The binder covers a mixed surface on its target, a DUF5318 domain-containing protein from Actinomycetota. The patch includes an arginine-rich helix, a helix bearing acidic residues and leucines, and neighbouring strands and loops. Every structure and outcome here is computed, and nothing has been measured.

Target sequence: MAFHPAIAAKDAAAGVGAVDYRLQRRRTLADLKAGKVAPSEVCDAHPELLRVARNCASPSATACPVCAVVGHLSVVHYVFGTRLPASGKLALSEEELDRYLRLTGEFSAYQVEVCSECGWNHLIRRIPLRP

Starting sequence of the 88-residue minibinder: QREEELASVTARLPDGKVYRLVLYALGEEDEPEDEYDYFLEARSPNGLSWEILADGSREELEEAVRRLERGETVVLNGVVITPDPARR

In silico complex, binder last:
Amino acid sequence: MAFHPAIAAKDAAAGVGAVDYRLQRRRTLADLKAGKVAPSEVCDAHPELLRVARNCASPSATACPVCAVVGHLSVVHYVFGTRLPASGKLALSEEELDRYLRLTGEFSAYQVEVCSECGWNHLIRRIPLRP
Amino acid sequence: QREEELASVTARLPDGKVYRLVLYALGEEDEPEDEYDYFLEARSPNGLSWEILADGSREELEEAVRRLERGETVVLNGVVITPDPARR
């Protein structure tokens, strides 16, 4: 599932548990390789996500699955929940994520990969932030 | 859909912290296991964040886990991973 600002509202059917999006990612990449999906349909990262990837995120040790180049892919976390913006709040450290365990409310972190070069983007995991 | 933890080992990453490295298999239920994807992930002790260190062949990643269990340093995708000093 590609990242969108309204992801928390669209993810309601997944409930409150952890979700792993890597099977969907695998299917999407297979469709791309087979020509069933155009690159423009999956390399469409939101401009704000691209700015975060370029300026704030550490590069992933693994290559962008489209470019096949190490250094092009980054992983970022966005937190959604009580009193947070509908587009989510960026978290840049384990410490920031850990803070949510002590806050009143319901929170989830979405782990997102993004290629700063081609715009590939995909959800990796949803992580419930509850004690 | 299928996700399976195949192995794990604690090891130290370049940031000086000890992580639980987990080897996962991921594939569809009707797919032969030799077509699955395999990856090694680092999980922090609190479980709140992790990194994918490598994906690739099951044999290569299992050997990396075994080397760390034996007290050997491994390098995956340019990341130097050292054995946990407290391993058993």
């Amino acid at each position: 599932m590609a990242f969108h600002p309204a992801i928390a509202a669209k993810d309601a059917a997944a409930g409150v548990g952890a979700v792993d999006y890597r099977l969907q990612r695998r299917r999407t990449l297979a469709d791309l390789k087979a020509g069933k999906v155009a690159p423009s349909e999956v390399c469409d990262a939101h401009p704000e996500l691209l700015r975060v990837a370029r300026n704030c995120a550490s590069p992933s040790a693994t290559a962008c699955p489209v470019c096949a180049v190490v250094g092009h892919l980054s992983v970022v976390h966005y937190v959604f929940g009580t009193r947070l913006p509908a587009s989510g709040k960026l978290a840049l450290s384990e410490e920031e994520l850990d803070r949510y365990l002590r806050l009143t409310g319901e929170f989830s972190a979405y782990q997102v990969e993004v290629c700063s070069e081609c715009g590939w983007n995909h959800l990796i995991r949803r992580i419930p932030l509850r004690p | 859909q299928r996700e399976e933890e195949l192995a794990s080992v604690t090891a130290r990453l370049p940031d000086g912290k000890v992580y639980r490295l987990v080897l996962y298999a991921l594939g569809e239920e009707d797919e032969p296991e030799d077509e699955y994807d395999y990856f090694l992930e680092a999980r922090s002790p609190n479980g709140l964040s992790w990194e994918i260190l490598a994906d690739g062949s099951r044999e290569e990643l299992e050997e990396a886990v075994r080397r760390l269990e034996r007290g050997e340093t491994v390098v995956l995708n340019g990341v130097v991973i050292t054995p946990d000093p407290a391993r058993r």

Each variant is made from the working design, the best so far, and compared with it. Mutations are always in the binder.

Q: What happens with Ser44Ala, in a loop, and Ile52Val, in strand 4?

A: The pair is predicted to be deleterious and is dropped. Binder Ser44 originally rests against target Glu94, while binder Ile52 grazes target Arg22, Ala61 and Thr62. With a hydroxyl and a methyl removed, the variant cannot be placed reliably on the target, so neither mutation can be singled out.

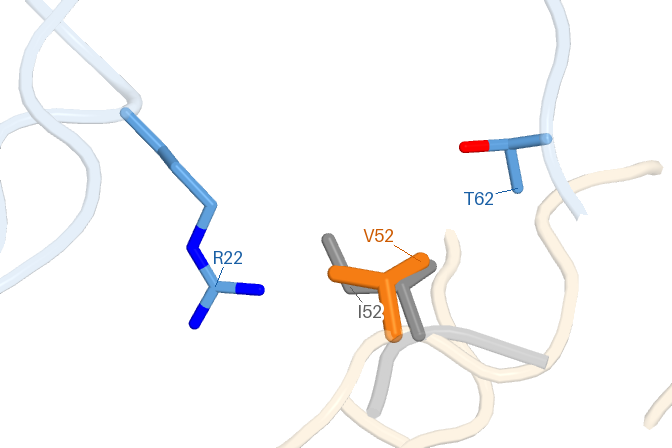
Ile52Val, with the variant laid onto the earlier pose, showing the old side chain in gray, the new in orange, and target Arg22 and Thr62 in blue. These views use one predicted model apiece and draw its polar contacts as dashes; a bond that most other predictions lack is treated as absent in the text.

Q: How does Val22Ile, in strand 2, fare with Arg43Gln, in strand 3?

A: Together they are predicted to be beneficial, and both enter the working design. Binder position 22 has no stable target contact before or after. Binder Arg43 sits near target Arg125, so uncharged glutamine may relieve repulsion, though its effect is not isolated. The pose shifts: binder Glu3 gains a salt bridge to target Arg22, while binder Lys17, Glu28 and Glu31 lose their bridges.

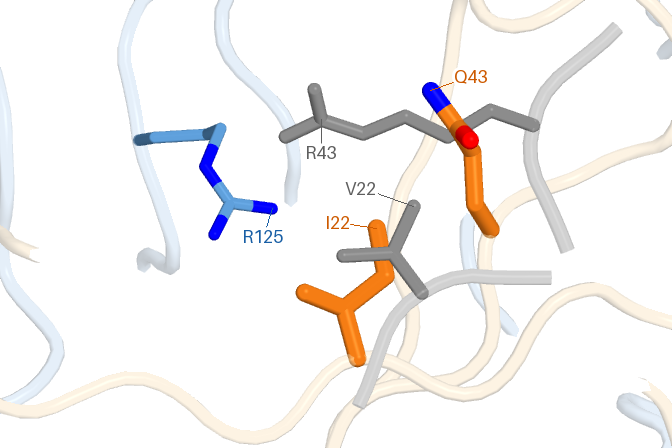
Arg43Gln and Val22Ile, with target Arg125.

Q: What about Ser49Asn, in a loop, combined with Ile52Val?

A: This variant is predicted to be deleterious and is set aside. Asn49 keeps serine's hydrogen bond to target Gln111 and adds one to target His77. However, Ile52 in the working design lies against target Arg22, Arg25 and Ile124, whereas the shorter valine meets only target Thr62 in a shifted pose. The lost packing may outweigh the polar gain.

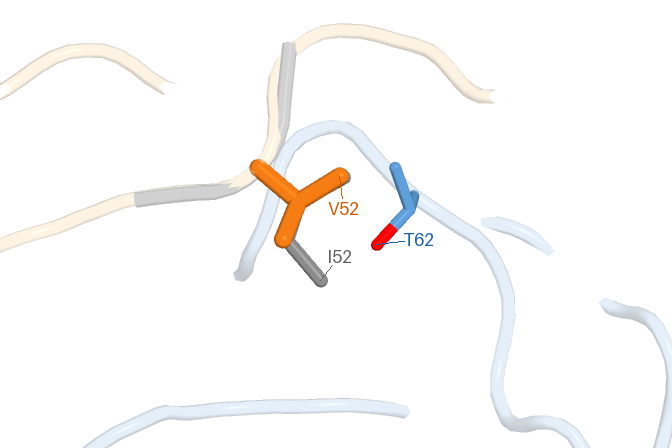
Ile52Val and target Thr62, with the old binder laid onto the new pose.

Q: What is the effect of Ile52Trp with the loop mutation Asn77Asp?

A: It is predicted to be deleterious, so neither is kept. The binder shifts, and the bulky tryptophan merely brushes target Thr62, giving up isoleucine's packing. Asp77 loses asparagine's faint contact with target Ala63 and Ala68. A poor fit for the large ring is plausible, although the added charge could also matter.

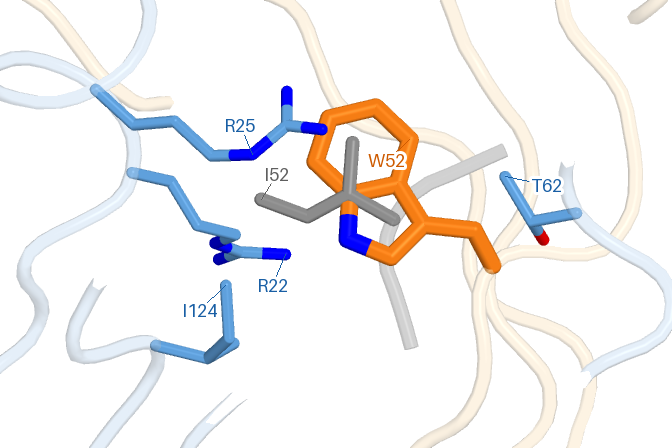
Ile52Trp, with target Arg22, Arg25, Thr62 and Ile124.

Q: How do Glu41Ala, in strand 3, and Leu48Phe, in a loop, turn out?

A: They are predicted to be strongly deleterious and are discarded. Binder Glu41 forms salt bridges with target Arg22 and Arg125, and binder Leu48 nestles against target Leu97, Asp98 and Leu101. Alanine cannot pair with arginine, and phenylalanine may crowd the helix, but the variant has no reliable pose in which to check either idea.

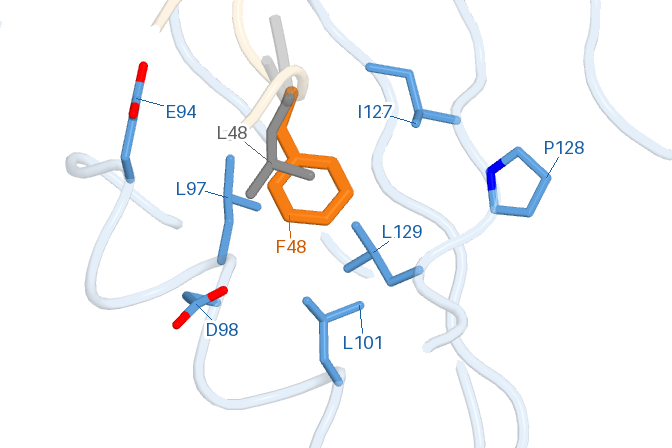
Leu48Phe, with target residues including Leu97, Asp98, Leu101 and Leu129.

Q: What does Leu13Ile do in strand 1?

A: It is predicted to be neutral, and leucine stays. Both similarly sized hydrophobic side chains contact target Ala61. Binder Asp15 and Tyr19 lose touch with that alanine, and binder Ser49 loses its hydrogen bond to target Gln111, at no evident cost.

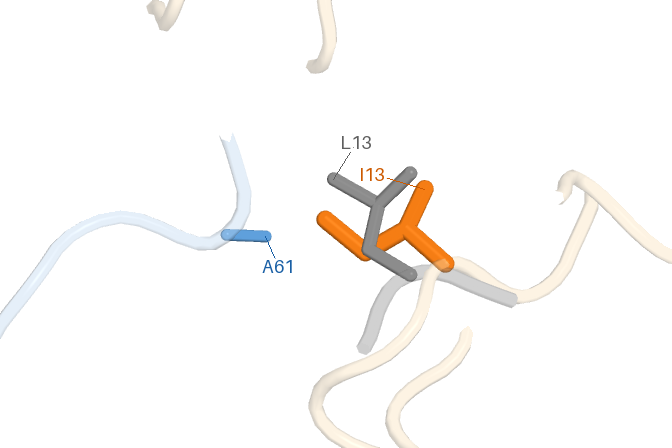
Leu13Ile, with target Ala61.

Q: And Gly56Ala, in a loop?

A: The mutation is predicted to be deleterious and is not retained. Glycine lightly touches target Arg26, while alanine has no steady partner, and binder Gln1, Ser44 and Ser49 lose contacts elsewhere. The loop may need glycine's backbone freedom, since the local contact explains little.

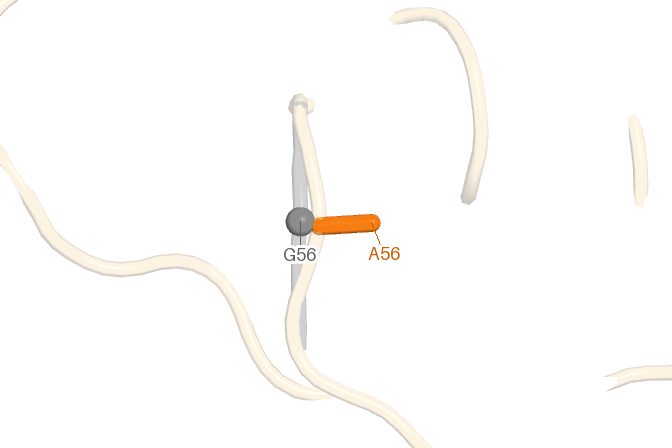
Gly56Ala, with the old binder laid onto the new pose and no target residue near enough to draw.

Q: What comes of Pro14Phe, in the loop after strand 1?

A: This is predicted to be deleterious, so proline remains. Proline lies against target Val70, whereas phenylalanine meets target Ala61 instead. Binder Asp37 and Phe39 also lose contact with target Leu23, suggesting that replacing the compact, rigid ring disturbs more than its own loop.

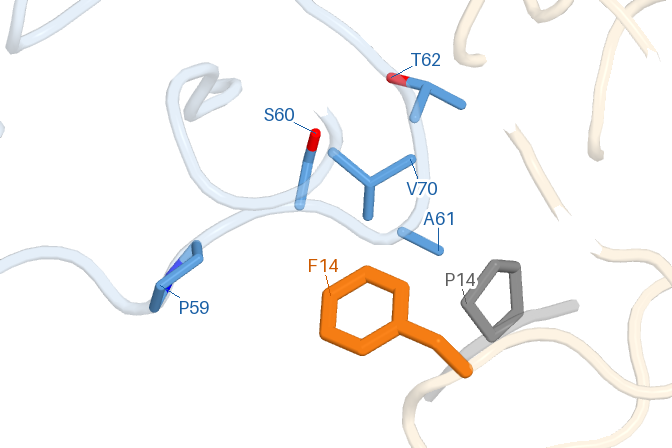
Pro14Phe, with target residues including Ala61 and Val70.

Q: How does Glu3Asp, in strand 1, perform with Leu26Phe, in strand 2?

A: The combination is predicted to be deleterious and is left behind. The shorter Asp3 keeps the salt bridge to target Arg22 but sits near the like charge of target Asp20. Phe26 keeps leucine's contact with target Leu23 while trading target Arg22 for Asp20. Either repulsion or altered packing could be responsible.

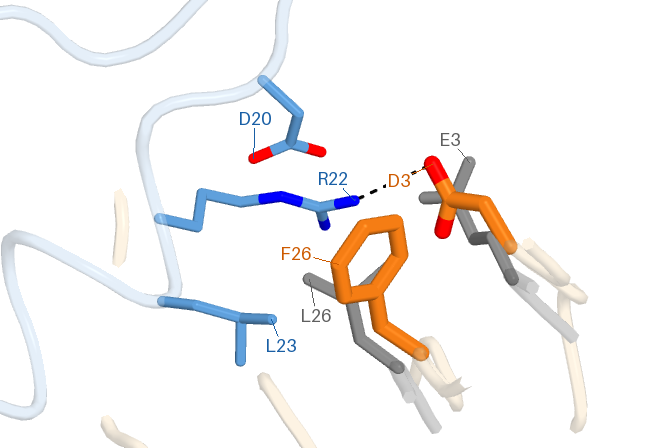
Leu26Phe and Glu3Asp, with target Asp20, Arg22 and Leu23.

Q: What follows from Asp15Trp, in a loop?

A: The swap is predicted to be deleterious, and aspartate stays. Both residues touch target Ala61, but with tryptophan present, binder Leu13 and Tyr19 no longer do, and binder Pro14 moves into contact. The large ring may unsettle its neighbours around a small target side chain that offers little extra surface.

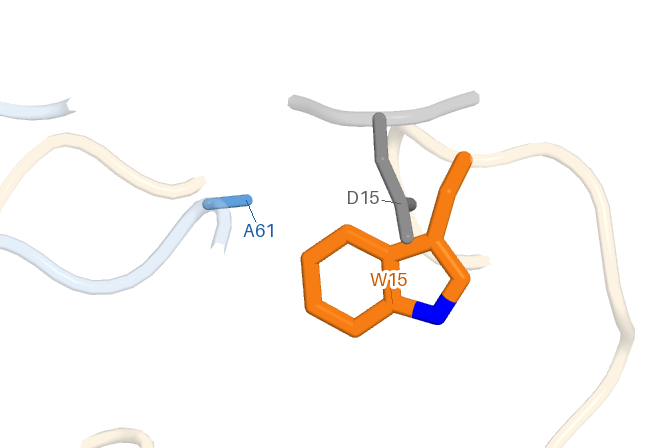
Asp15Trp, with target Ala61.

Q: What does the loop mutation Asn46Gly do?

A: It is predicted to be beneficial and joins the working design. Asparagine touches target Glu94 and hydrogen-bonds to it, including to its backbone. After the mutation, binder Gly46, Gly47 and Leu48 all form backbone hydrogen bonds with that glutamate. Glycine's flexibility probably lets the loop settle around it.

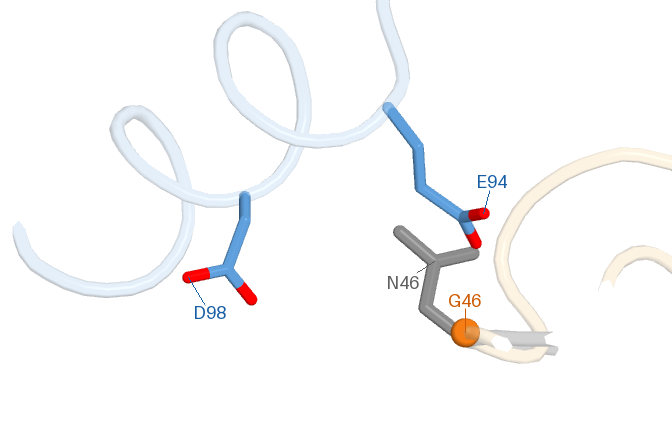
Asn46Gly, with target Glu94 and Asp98.

Q: What happens when Phe39Trp, in strand 3, accompanies Gly56Asn?

A: The pair is predicted to be strongly deleterious and is dropped. Tryptophan touches target Arg22, Leu23 and Arg26, just as phenylalanine does. Asn56 loses glycine's light contact with target Arg26, and binder Val79 parts from target Thr62. These modest changes do not explain so large an effect, though ring bulk or loop strain might contribute.

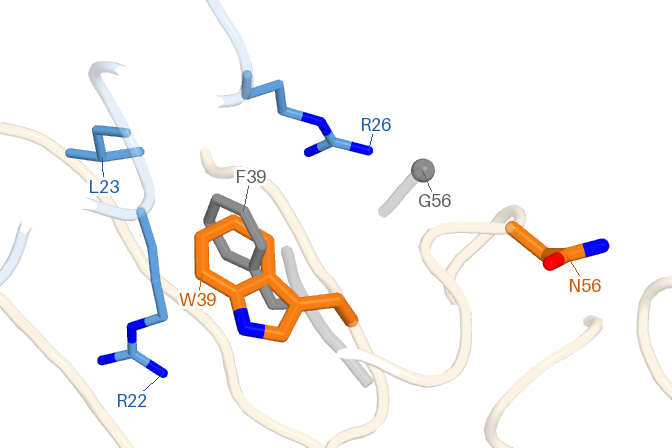
Phe39Trp and Gly56Asn, with target Arg22, Leu23 and Arg26.

Q: How about Glu41Trp together with Ile52Leu?

A: This variant is predicted to be strongly deleterious, and neither mutation is carried forward. Tryptophan removes the charge that pairs with target Arg22 and Arg125, while leucine reshapes the side chain lying against target Arg22, Arg25 and Ile124. No dependable pose emerges. The resemblance to the Glu41Ala variant points to the lost acid, but each carries a second mutation.

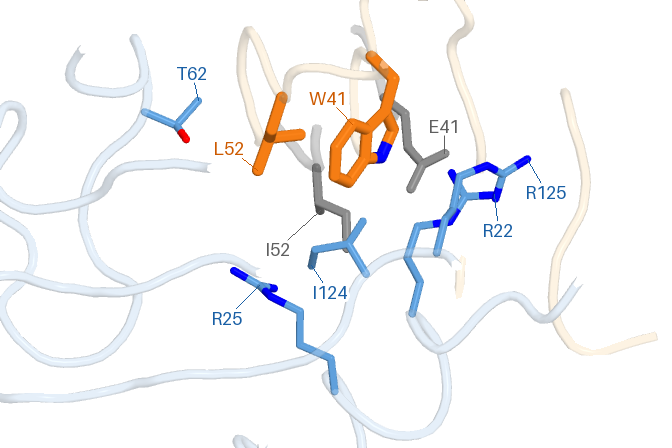
Ile52Leu and Glu41Trp, with target Arg22, Arg25, Ile124 and Arg125.

Q: What does Phe39Tyr do on its own?

A: It is predicted to be strongly deleterious, so phenylalanine is kept. Tyrosine retains contact with target Arg22 but loses target Leu23 and Arg26. Binder Trp50 also loses its backbone hydrogen bond to target Arg125, and binder Ile52 its contact with target Ile124. The site seems to accommodate the added hydroxyl poorly, whether for its size or its polarity.

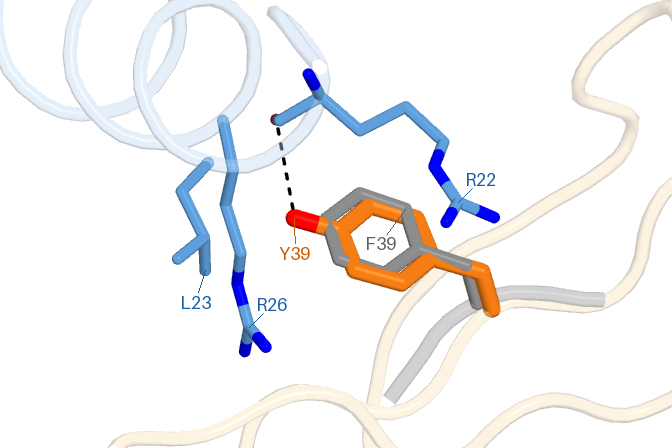
Phe39Tyr, with target Arg22, Leu23 and Arg26.

Q: What is the result of Trp50Gly, in strand 4?

A: The mutation is predicted to be beneficial and becomes part of the working design. Tryptophan's packing against target Arg125 and Ile127 disappears, yet the backbone hydrogen bonds to target Gln111 and Arg125 persist. Binder Leu48 moves from target Asp98 and Leu101 to Leu129. The backbone appears to do the useful work here, and removing the ring may let the adjacent loop sit better.

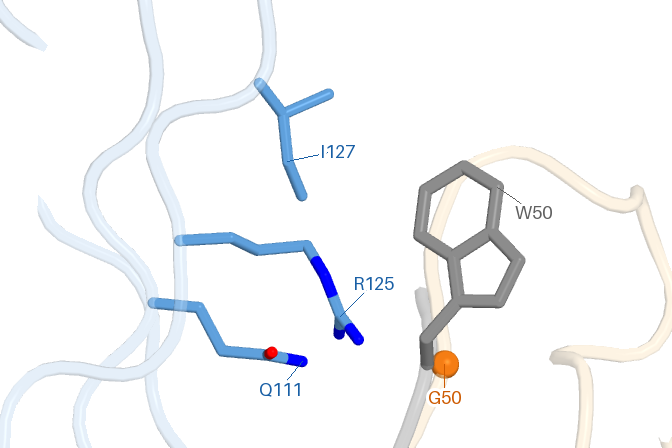
Trp50Gly, with target Gln111, Arg125 and Ile127.

Q: Where do Glu3Tyr and Asn77Met lead?

A: They are predicted to be neutral and are not adopted. Tyr3 gives up both the salt bridge to target Arg22 and the proximity to like-charged target Asp20, changes that may cancel. Binder Tyr24 also gains a hydrogen bond to that arginine. Met77, like asparagine, only skims the target loop around Ala63 and Ala68.

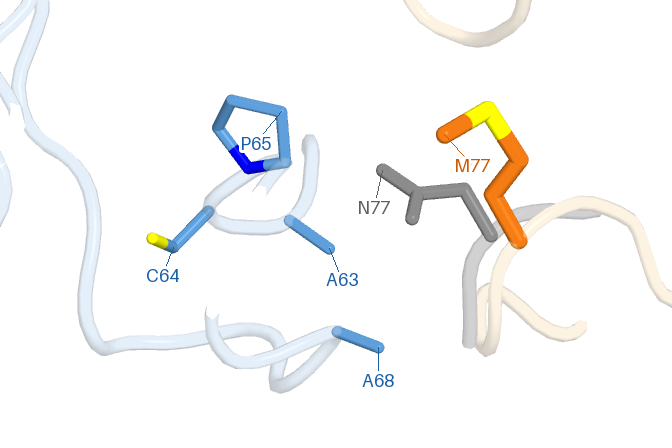
Asn77Met, with target Ala63, Cys64, Pro65 and Ala68.

Q: How does Leu26Trp fare?

A: It is predicted to be deleterious, and leucine remains. Like phenylalanine at this position, tryptophan contacts target Asp20 and Leu23 in place of target Arg22 and Leu23. Binder Gln1 also loses touch with target Asp20. Leucine probably fits against the arginine's hydrocarbon stem better than either ring does.

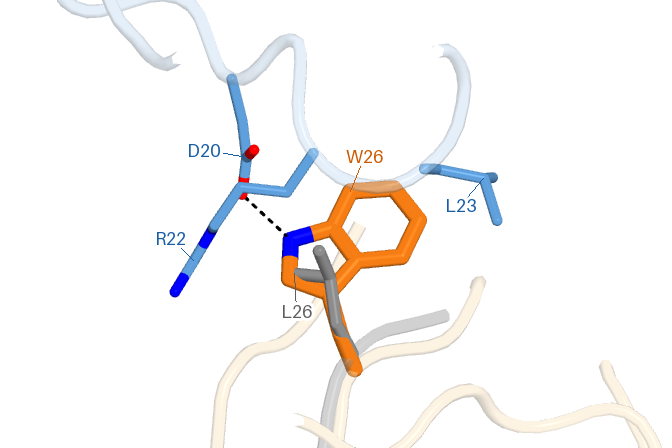
Leu26Trp, with target Asp20, Arg22 and Leu23.

Q: Which design is best overall?

A: It carries Val22Ile, Arg43Gln, Asn46Gly and Trp50Gly. Together these are predicted to be strongly beneficial relative to the start, and the interface is modelled with confidence.

Final sequence: QREEELASVTARLPDGKVYRLILYALGEEDEPEDEYDYFLEAQSPGGLSGEILADGSREELEEAVRRLERGETVVLNGVVITPDPARR

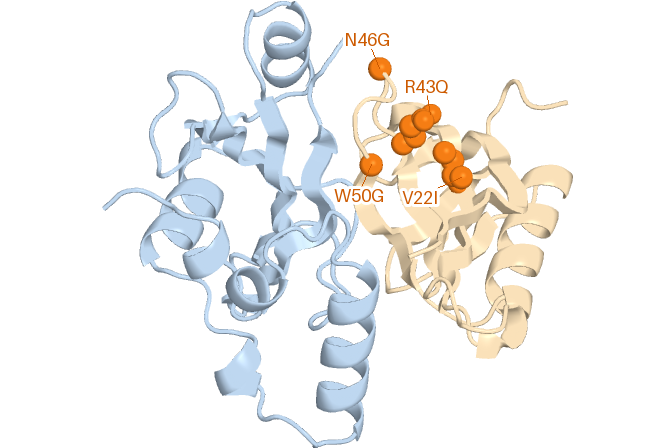
The whole final complex, with the target pale blue, the binder pale orange, and side chains that differ from the start as orange spheres.

Q: What does this target want from a binder?

A: The predictions favor acids facing the target's arginines. Binder Glu41 pairs with target Arg22 and Arg125, while binder Asp55, Asp37 and Glu28 pair with target Arg25, Arg26 and Arg27, respectively. An uncharged residue at binder position 43 appears preferable to arginine.

They also favor closely fitted hydrophobic side chains along the arginine-rich helix: binder Leu26, Phe39 and Ile52, although the evidence for Ile52 comes only from paired mutations. On the target's loop, compact binder Pro14 suits target Val70. Where the binder's backbone supplies the hydrogen bonds, glycine is favored, at position 46 facing target Glu94 and at position 50 facing target Gln111 and Arg125.

The predictions argue against large aromatic residues at binder positions 14, 15 and 26, tyrosine at 39, and replacing binder Gly56. Removing the acid at binder position 41 also looks risky, as both variants that do so are predicted to be strongly deleterious.